The target is a DUF3850 domain-containing protein from Enterococcus faecalis.

Target sequence: MAYWFEDNFEELDWELGGVLINAFNTNRSERSDFQDWLVDTTNYPIETLIRMKLFGYEVEKEPAIHELKILPEYFEAVVSGDKRFEIRKNDRNYKKGDILRLNEYQEGQYTGDVHVAEITYITDYAQQDGYVVLGIK

Starting nanobody, numbered sequentially along the chain rather than by an antibody scheme: QVQLQESGGGLVQAGGSLRLSCAASGSINGNYTMGWYRQAPGKLRELVAAIFNEEITNYADSVKGRFTISRDNAKNTVYLQMNSLKAEDTAVYYCNAELLKEDLHYAYWGQGTQVTVSS

A model of the two together, with the target as the first chain:
């Protein structure tokens, strides 16, 4: 259901109306289970979709928190605001808005210092062996 | 092991230009972010500029618009073109390579090259 509109769900002002119109106008003798749910008024589909769009029912809006190790010299550069990106292996499903907890780590041990940064931007521009560039603030 | 060799430091007049080079050699596996840090007497070492994959760059605000970092991946060499130099740019400049590993990145540093800007 959430992938019916994929990544373009919030780009247009009309999105909810389009989903309903498409379900009713499906001319094939078969609708998907979701489309059958939409046209059955006993499911309150209009009300449910409006609530999902406006309030995000069952949408996980809570940002994920990722714990990462960082050497002191890079830690200081991030804390100062000078270092504005981190490049990491894409093994944790990073998303825009997620939180990085950058744990200062030296000589096999945590120093106890932590910096919290928000992922503002993600790109795989480099397309290298499963790494991503994370813009941070 | 990665070894870094800086060159191009020296004495220059305010308003002048200087170009630093840093060649990386040794056993290089994986991706590197290359960059330049500097340290003036009595101050902490600070990031000047970093570059990943020849196109993704990050500059400290104090040098933005005056300094340009570039990278020749075929030669494993990073360059820092420093224009419109000011007395406050006087520092030891260190080449840095950040080896990108899964959970912890490794740092390699050059020995540093002195840049002195005279008024």
């Amino acid at each position: 259901m959430a992938y019916w509109f994929e990544d373009n769900f919030e780009e247009l002002d009309w999105e909810l109306g389009g989903v309903l119109i498409n379900a009713f106008n499906t001319n094939r003798s078969e609708r998907s289970d979701f489309q059958d749910w939409l046209v059955d008024t006993t499911n309150y589909p209009i009300e449910t979709l409006i609530r999902m769009k406006l309030f995000g029912y069952e949408v996980e809006k809570e940002p994920a928190i990722h714990e990462l190790k960082i050497l002191p010299e890079y830690f200081e550069a991030v804390v100062s605001g000078d270092k504005r990106f981190e490049i990491r292996k894409n093994d944790r499903n990073y998303k825009k808005g997620d939180i990085l907890r950058l744990n200062e780590y030296q000589e096999g041990q945590y120093t106890g210092d932590v910096h919290v940064a928000e992922i503002t931007y993600i790109t795989d521009y480099a397309q290298q062996d499963g790494y991503v560039v994370l813009g941070i603030k | 092991q990665v070894q870094l060799q800086e060159s191009g430091g020296g004495l220059v007049q305010a308003g002048g230009s200087l170009r630093l080079s840093c060649a990386a050699s040794g056993s290089i596996n994986g991706n590197y972010t290359m960059g330049w840090y500097r340290q003036a007497p009595g101050k902490l070492r600070e990031l000047v500029a970093a570059i990943f994959n020849e196109e993704i760059t990050n500059y400290a605000d104090s040098v933005k618009g005056r300094f340009t970092i570039s990278r020749d991946n075929a030669k494993n060499t990073v360059y820092l073109q420093m224009n419109s130099l000011k007395a406050e740019d006087t520092a030891v400049y260190y080449c840095n390579a950040e080896l990108l590993k899964e959970d912890l990145h490794y740092a390699y540093w050059g020995q540093g090259t002195q840049v002195t800007v005279s008024s």

Every structure and ranking here is a computational prediction, and none comes from an experiment.

## Candidate 1: L104Y

L104Y, in the binder's CDR3, ranks lower than the starting design, which remains the parent. Leucine lies against target K69, L71 and Y105, whereas tyrosine keeps only Y105. The binder's neighbouring D103 also loses its salt bridge to target K69, suggesting that the rigid ring fits this patch less well.

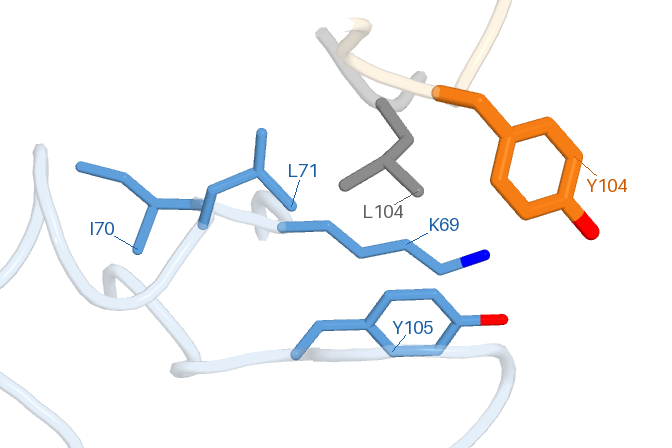
L104Y beside target K69, I70, L71 and Y105, with the old side chain gray, the new one orange and target residues blue. Only one of the repeated predictions is pictured each time, with dashes for its possible hydrogen bonds; a bond that most other predictions lack is treated as absent in the text.

## Candidate 2: A107L

With A107L, also in CDR3, the design ranks far worse and the parent stays. Alanine's methyl group rests on target Y74. Leucine yields no reliable model of the complex, so crowding is a plausible but unconfirmed cause.

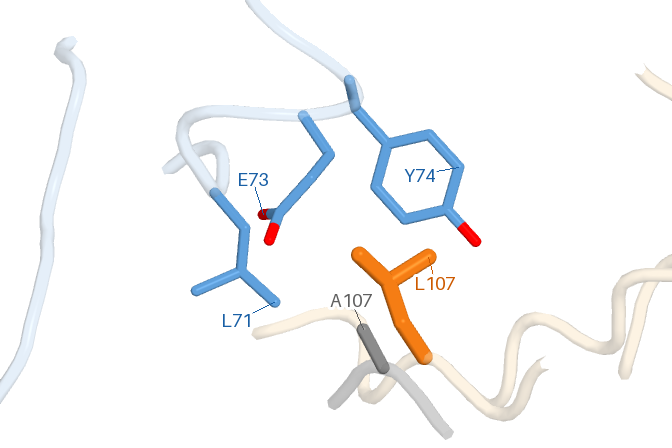
A107L with target L71, E73 and Y74.

## Candidate 3: F52S

The CDR2 substitution F52S ranks far lower and is dropped. Phenylalanine covers a hydrophobic patch formed by target I87, A126 and V133. The serine variant cannot be placed with confidence, probably because a small, polar side chain leaves that patch uncovered.

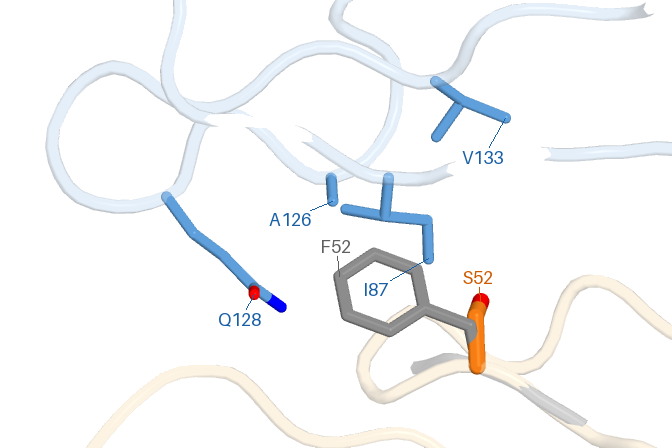
F52S laid onto the parent's pose, with target I87, A126, Q128 and V133.

## Candidate 4: T57P

T57P, in CDR2, ranks much worse and is not kept. Threonine only grazes target F85, so its contacts do not explain why the predicted complex becomes uncertain. Proline lacks a backbone NH and restricts backbone angles, which may distort this stretch of the binder.

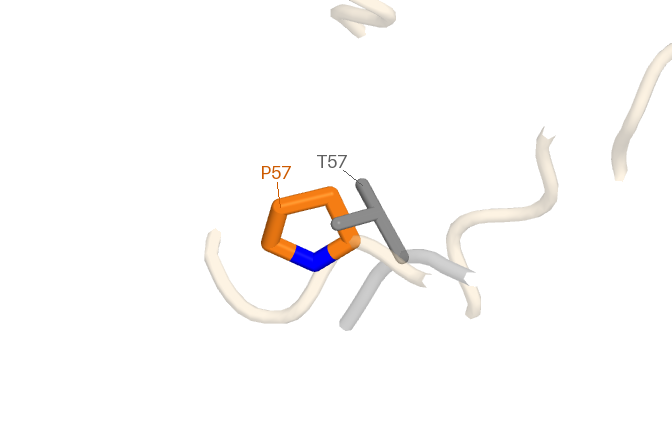
T57P, with no target residue close enough to be drawn.

## Candidate 5: E55H

E55H, in CDR2, ranks higher and becomes the parent. Both side chains lie against target Y125, and the binder's L100 loses a backbone hydrogen bond to target Y131, so the contacts offer no clear reason for the gain. A largely neutral imidazole may be a better partner for the tyrosine ring than a carboxylate.

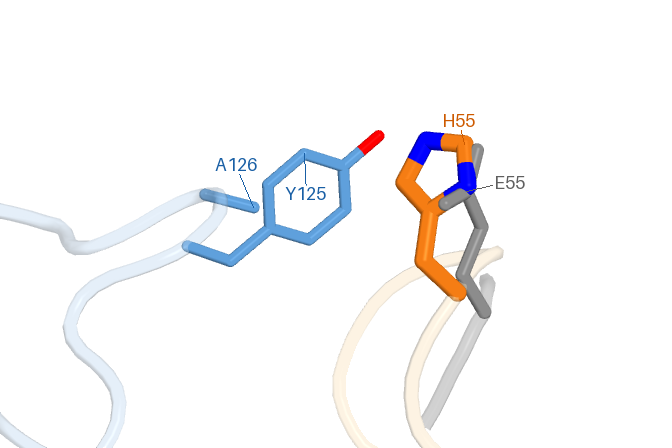
E55H with target Y125 and A126.

## Candidate 6: I56M

Next along CDR2, I56M ranks about level with the parent, and isoleucine stays. Isoleucine touches target V133, while the longer methionine also reaches target Y121 and T123. Touching more of the target does not in itself improve the ranking.

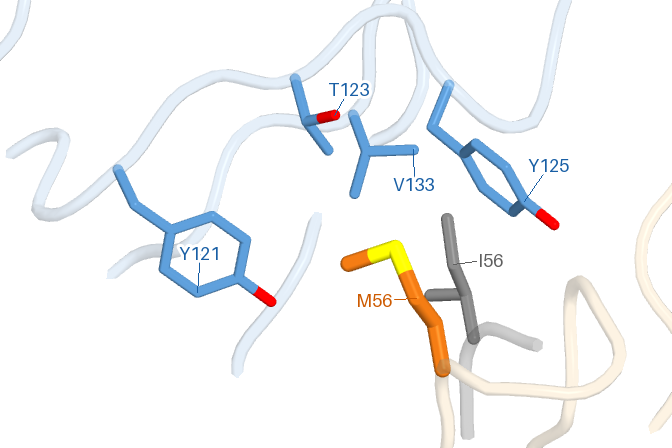
I56M with target Y121, T123, Y125 and V133.

## Candidate 7: I56Q

I56Q ranks worse, leaving the parent unchanged. Glutamine gives up target V133 and merely brushes target Y121, T123 and Y125. Contacts shift elsewhere too: the binder's N31 gains a hydrogen bond to target Q127, while its D103 loses a backbone bond to target R88. Since the similarly sized methionine is tolerated, polarity is the likelier problem.

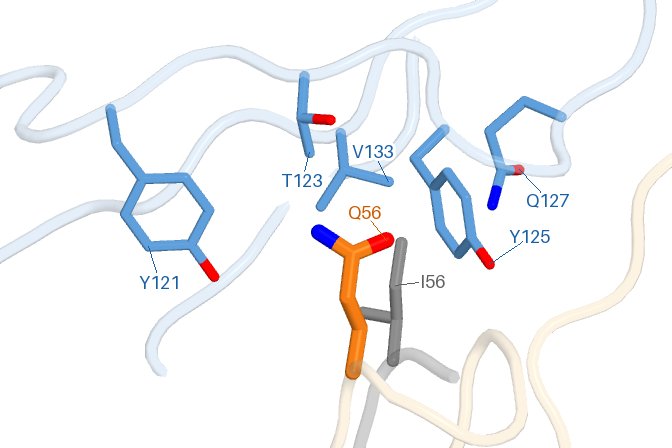
I56Q with target Y121, T123, Y125, Q127 and V133.

## Candidate 8: L100M

In CDR3, L100M ranks lower and is set aside. Leucine contacts target I87; methionine instead meets target R88 and Y131, with a backbone hydrogen bond to the latter. The binder's H105 gains contact with target I70 and L71, but its D103 loses the salt bridge to target K69. The loop appears to resettle, with no single contact clearly responsible for the decline.

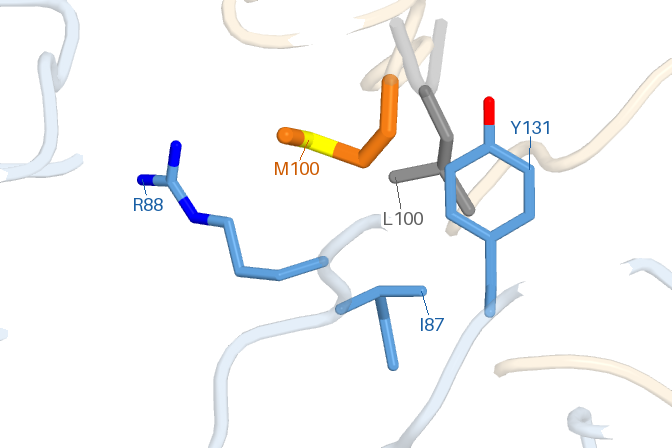
L100M with target I87, R88 and Y131.

## Candidate 9: N58I

The parent stays after N58I, a CDR2 substitution that ranks far worse. Asparagine hydrogen-bonds to the backbone of target D82 and R84 while resting against target F85. Isoleucine's side chain cannot form such bonds, which probably explains why no dependable complex emerges.

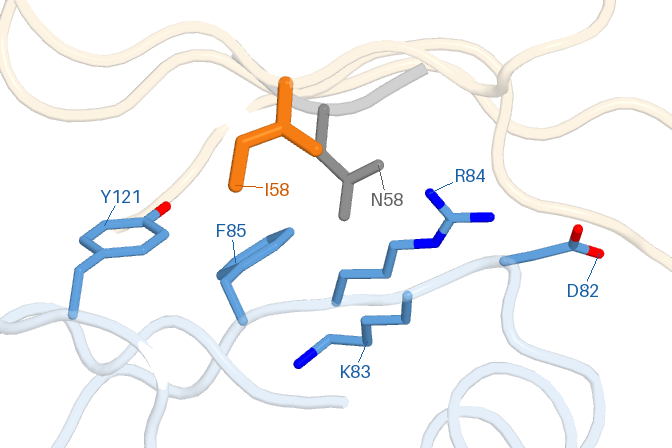
N58I with target D82, K83, R84, F85 and Y121.

## Candidate 10: F52I

F52I ranks better and joins E55H in the new parent. Isoleucine keeps phenylalanine's contacts with target I87 and V133 and adds target F85. Elsewhere, the binder's A107 picks up target E73, while its I56 leaves target V133. Read alongside F52S, this suggests that the site needs hydrophobic bulk, and that a branched aliphatic shape fits better than a flat ring.

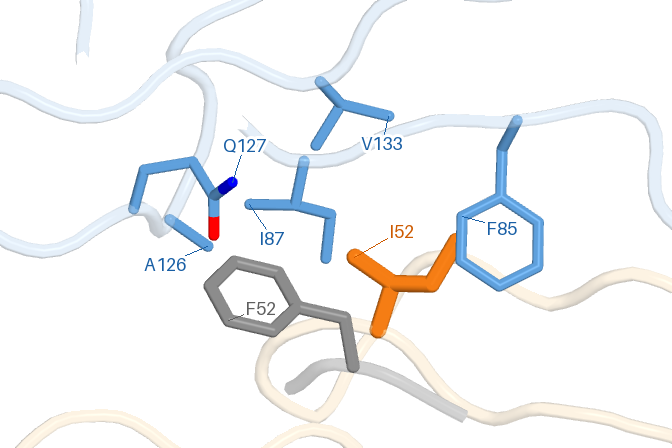
F52I with target F85, I87, A126, Q127 and V133.

## Candidate 11: N58D

N58D ranks lower and is not carried forward. Aspartate retains the contact with target F85 and the bond to the target R84 backbone, and even forms a salt bridge with R84. However, it loses the hydrogen bond to the backbone of target D82. Asparagine's amide can donate a hydrogen bond and a carboxylate cannot, and the new charge pair apparently fails to compensate.

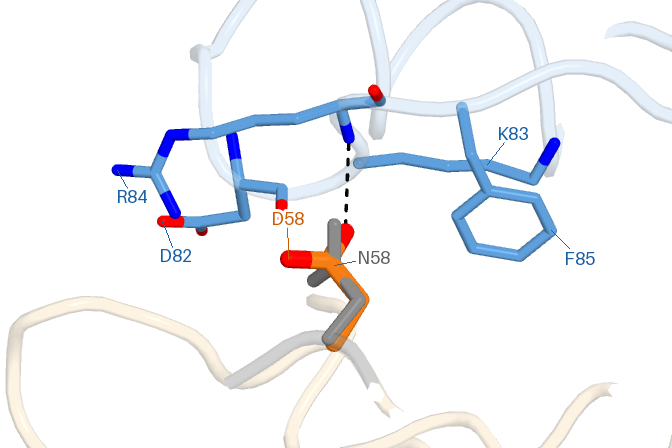
N58D with target D82, K83, R84 and F85.

## Candidate 12: A107L

Tried on the current parent, A107L ranks far lower and is discarded. Alanine now touches both target E73 and Y74, and leucine again leaves the binder's placement uncertain. The same result in different backgrounds points to a local problem, likely a lack of room.

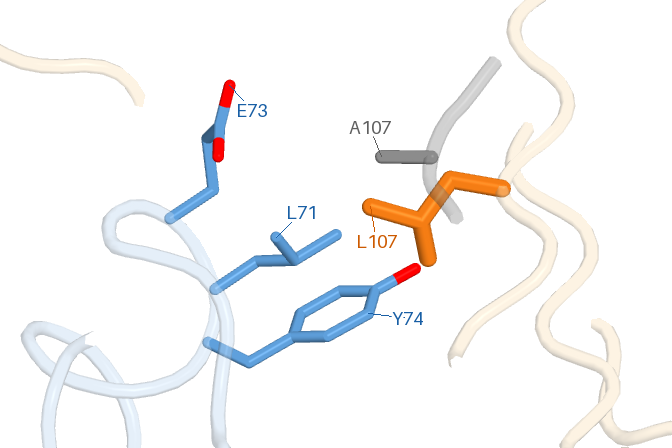
A107L with target L71, E73 and Y74.

## Candidate 13: E98L

E98L, in CDR3, ranks much worse, so glutamate stays. In the parent it lies against target Y74 and near the like-charged target E86, yet removing that apparent repulsion gives no trustworthy complex. The glutamate forms a salt bridge with target K83 in the starting model, so its charge may matter more than the parent's contacts reveal.

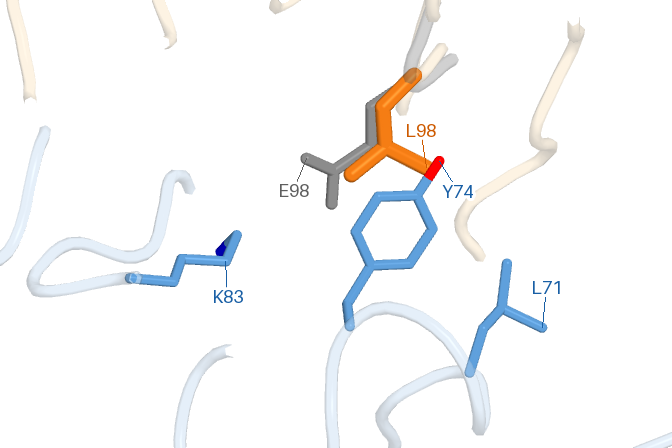
E98L with target L71, Y74 and K83.

## Candidate 14: N96L

At the base of CDR3, N96L ranks worse and is dropped. Asparagine both touches and hydrogen-bonds to target Y74; leucine only touches it. The binder's Y106 gains a backbone bond to that tyrosine, but its Y37 loses contact with it and its A107 leaves target E73. The amide probably helps hold target Y74 in a favorable position.

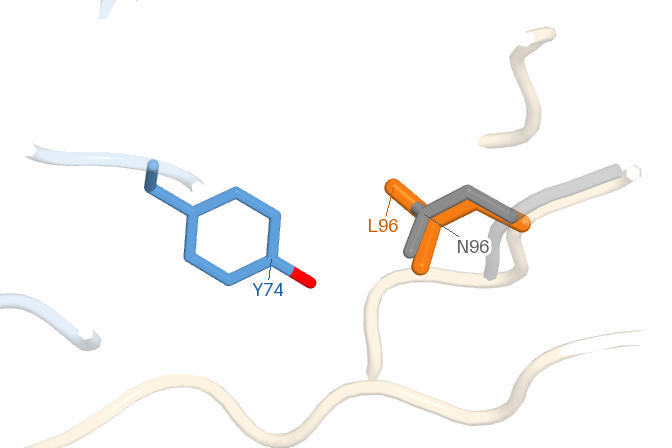
N96L with target Y74.

## Candidate 15: A107Y

A107Y ranks far below the parent, which is retained. Alanine fits against target E73 and Y74, but with tyrosine no convincing binding arrangement is predicted. As with leucine, the side chain is probably too large.

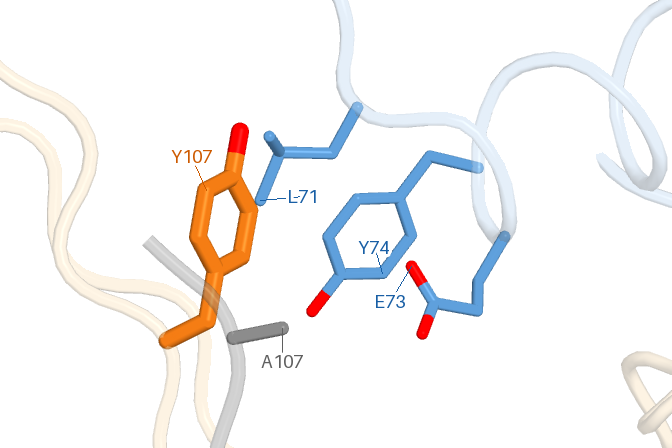
A107Y with target L71, E73 and Y74.

## Candidate 16: E98K

Reversing the charge with E98K ranks far worse, and the parent stands. Lysine might in principle pair with target E86, but the model cannot settle on a complex. Lysine could instead repel target K83 or disturb the contact with target Y74. Together with E98L, this suggests that the acidic side chain is useful.

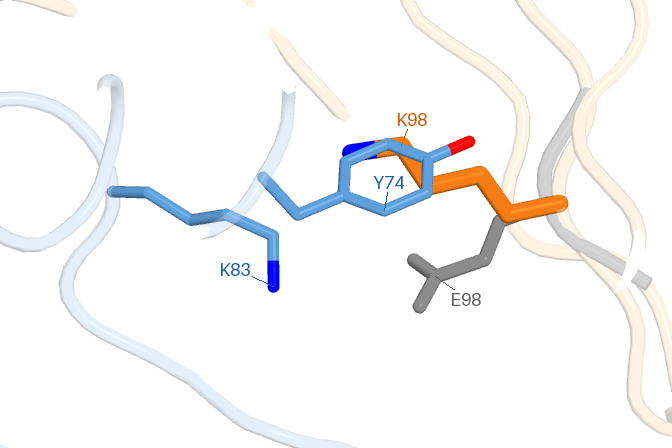
E98K laid onto the parent's pose, with target Y74 and K83.

## Candidate 17: L100F

L100F ranks about the same as the parent, so leucine is kept. Phenylalanine trades target I87 for target R88. The binder's N31 gains a hydrogen bond to the target Q128 backbone, while its E102 and D103 lose salt bridges to target K89 and K69, respectively. Gains and losses may cancel. L100M also loses the bridge to target K69, so that loss alone is unlikely to explain its lower rank.

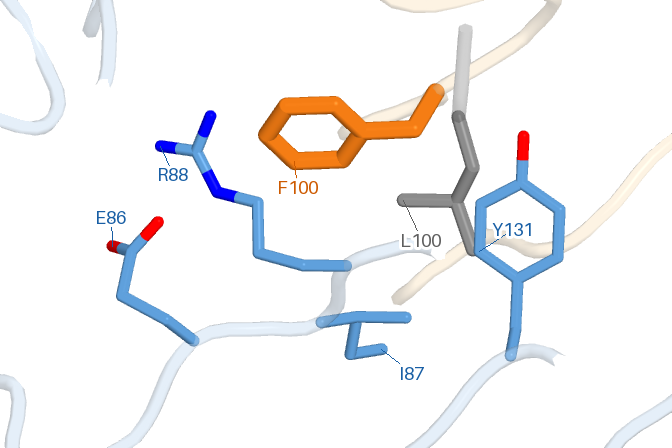
L100F with target E86, I87, R88 and Y131.

## Candidate 18: A107P

A107P ranks higher and becomes the parent. Proline keeps alanine's contacts with target E73 and Y74. The binder's H105 now reaches target Y74 and its Y106 reaches target L71, although its L100 leaves target I87 and its E102 loses the salt bridge to target K89. Unlike leucine or tyrosine, proline is compact, and it may also steady CDR3 in a suitable shape.

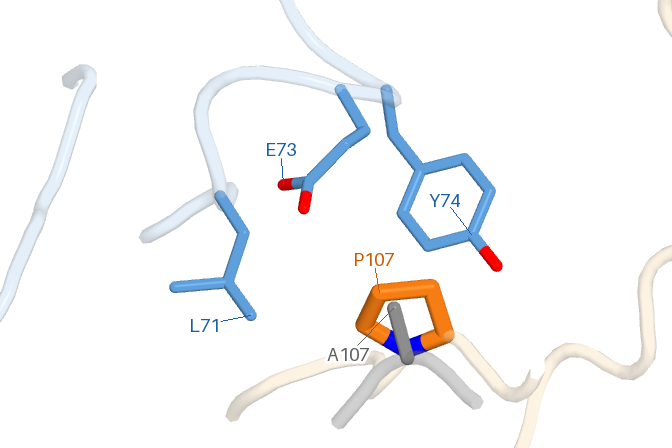
A107P with target L71, E73 and Y74.

## The final design

The best design carries F52I+E55H+A107P. It ranks far better than the start, and its interface is predicted with confidence.

Final sequence: QVQLQESGGGLVQAGGSLRLSCAASGSINGNYTMGWYRQAPGKLRELVAAIINEHITNYADSVKGRFTISRDNAKNTVYLQMNSLKAEDTAVYYCNAELLKEDLHYPYWGQGTQVTVSS

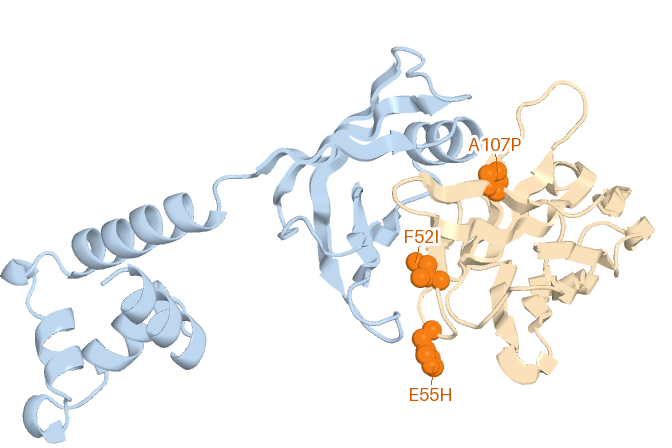
The final complex, with the target pale blue, the binder pale orange and the side chains that differ from the start as orange spheres.

## What this target wants from a binder

In CDR2, the predictions favor a hydrophobic residue at binder position 52 against target F85, I87 and V133, with isoleucine ahead of phenylalanine. They prefer histidine to glutamate at binder 55, beside target Y125, and accept isoleucine or methionine at binder 56. Binder 58 does best as asparagine, bonded to the backbone of target D82 and R84.

In CDR3, much of the modelled interface centres on target Y74. Around it, the binder is best served by the hydrogen-bonding N96, the acidic E98, which pairs with target K83 in the final model, and a compact residue at 107, preferably proline. Leucine at binder 104 suits the patch around target K69, L71 and Y105, while binder 100 accepts leucine or phenylalanine.

The predictions argue most strongly against serine at binder position 52, proline at 57, isoleucine at 58, leucine or lysine at 98, and bulky residues at 107. Glutamine at 56, aspartate at 58, leucine at 96, methionine at 100 and tyrosine at 104 carry smaller but clear penalties. Throughout, they favor snug shapes and the existing side-chain hydrogen bonds over extra bulk or an added charge pair.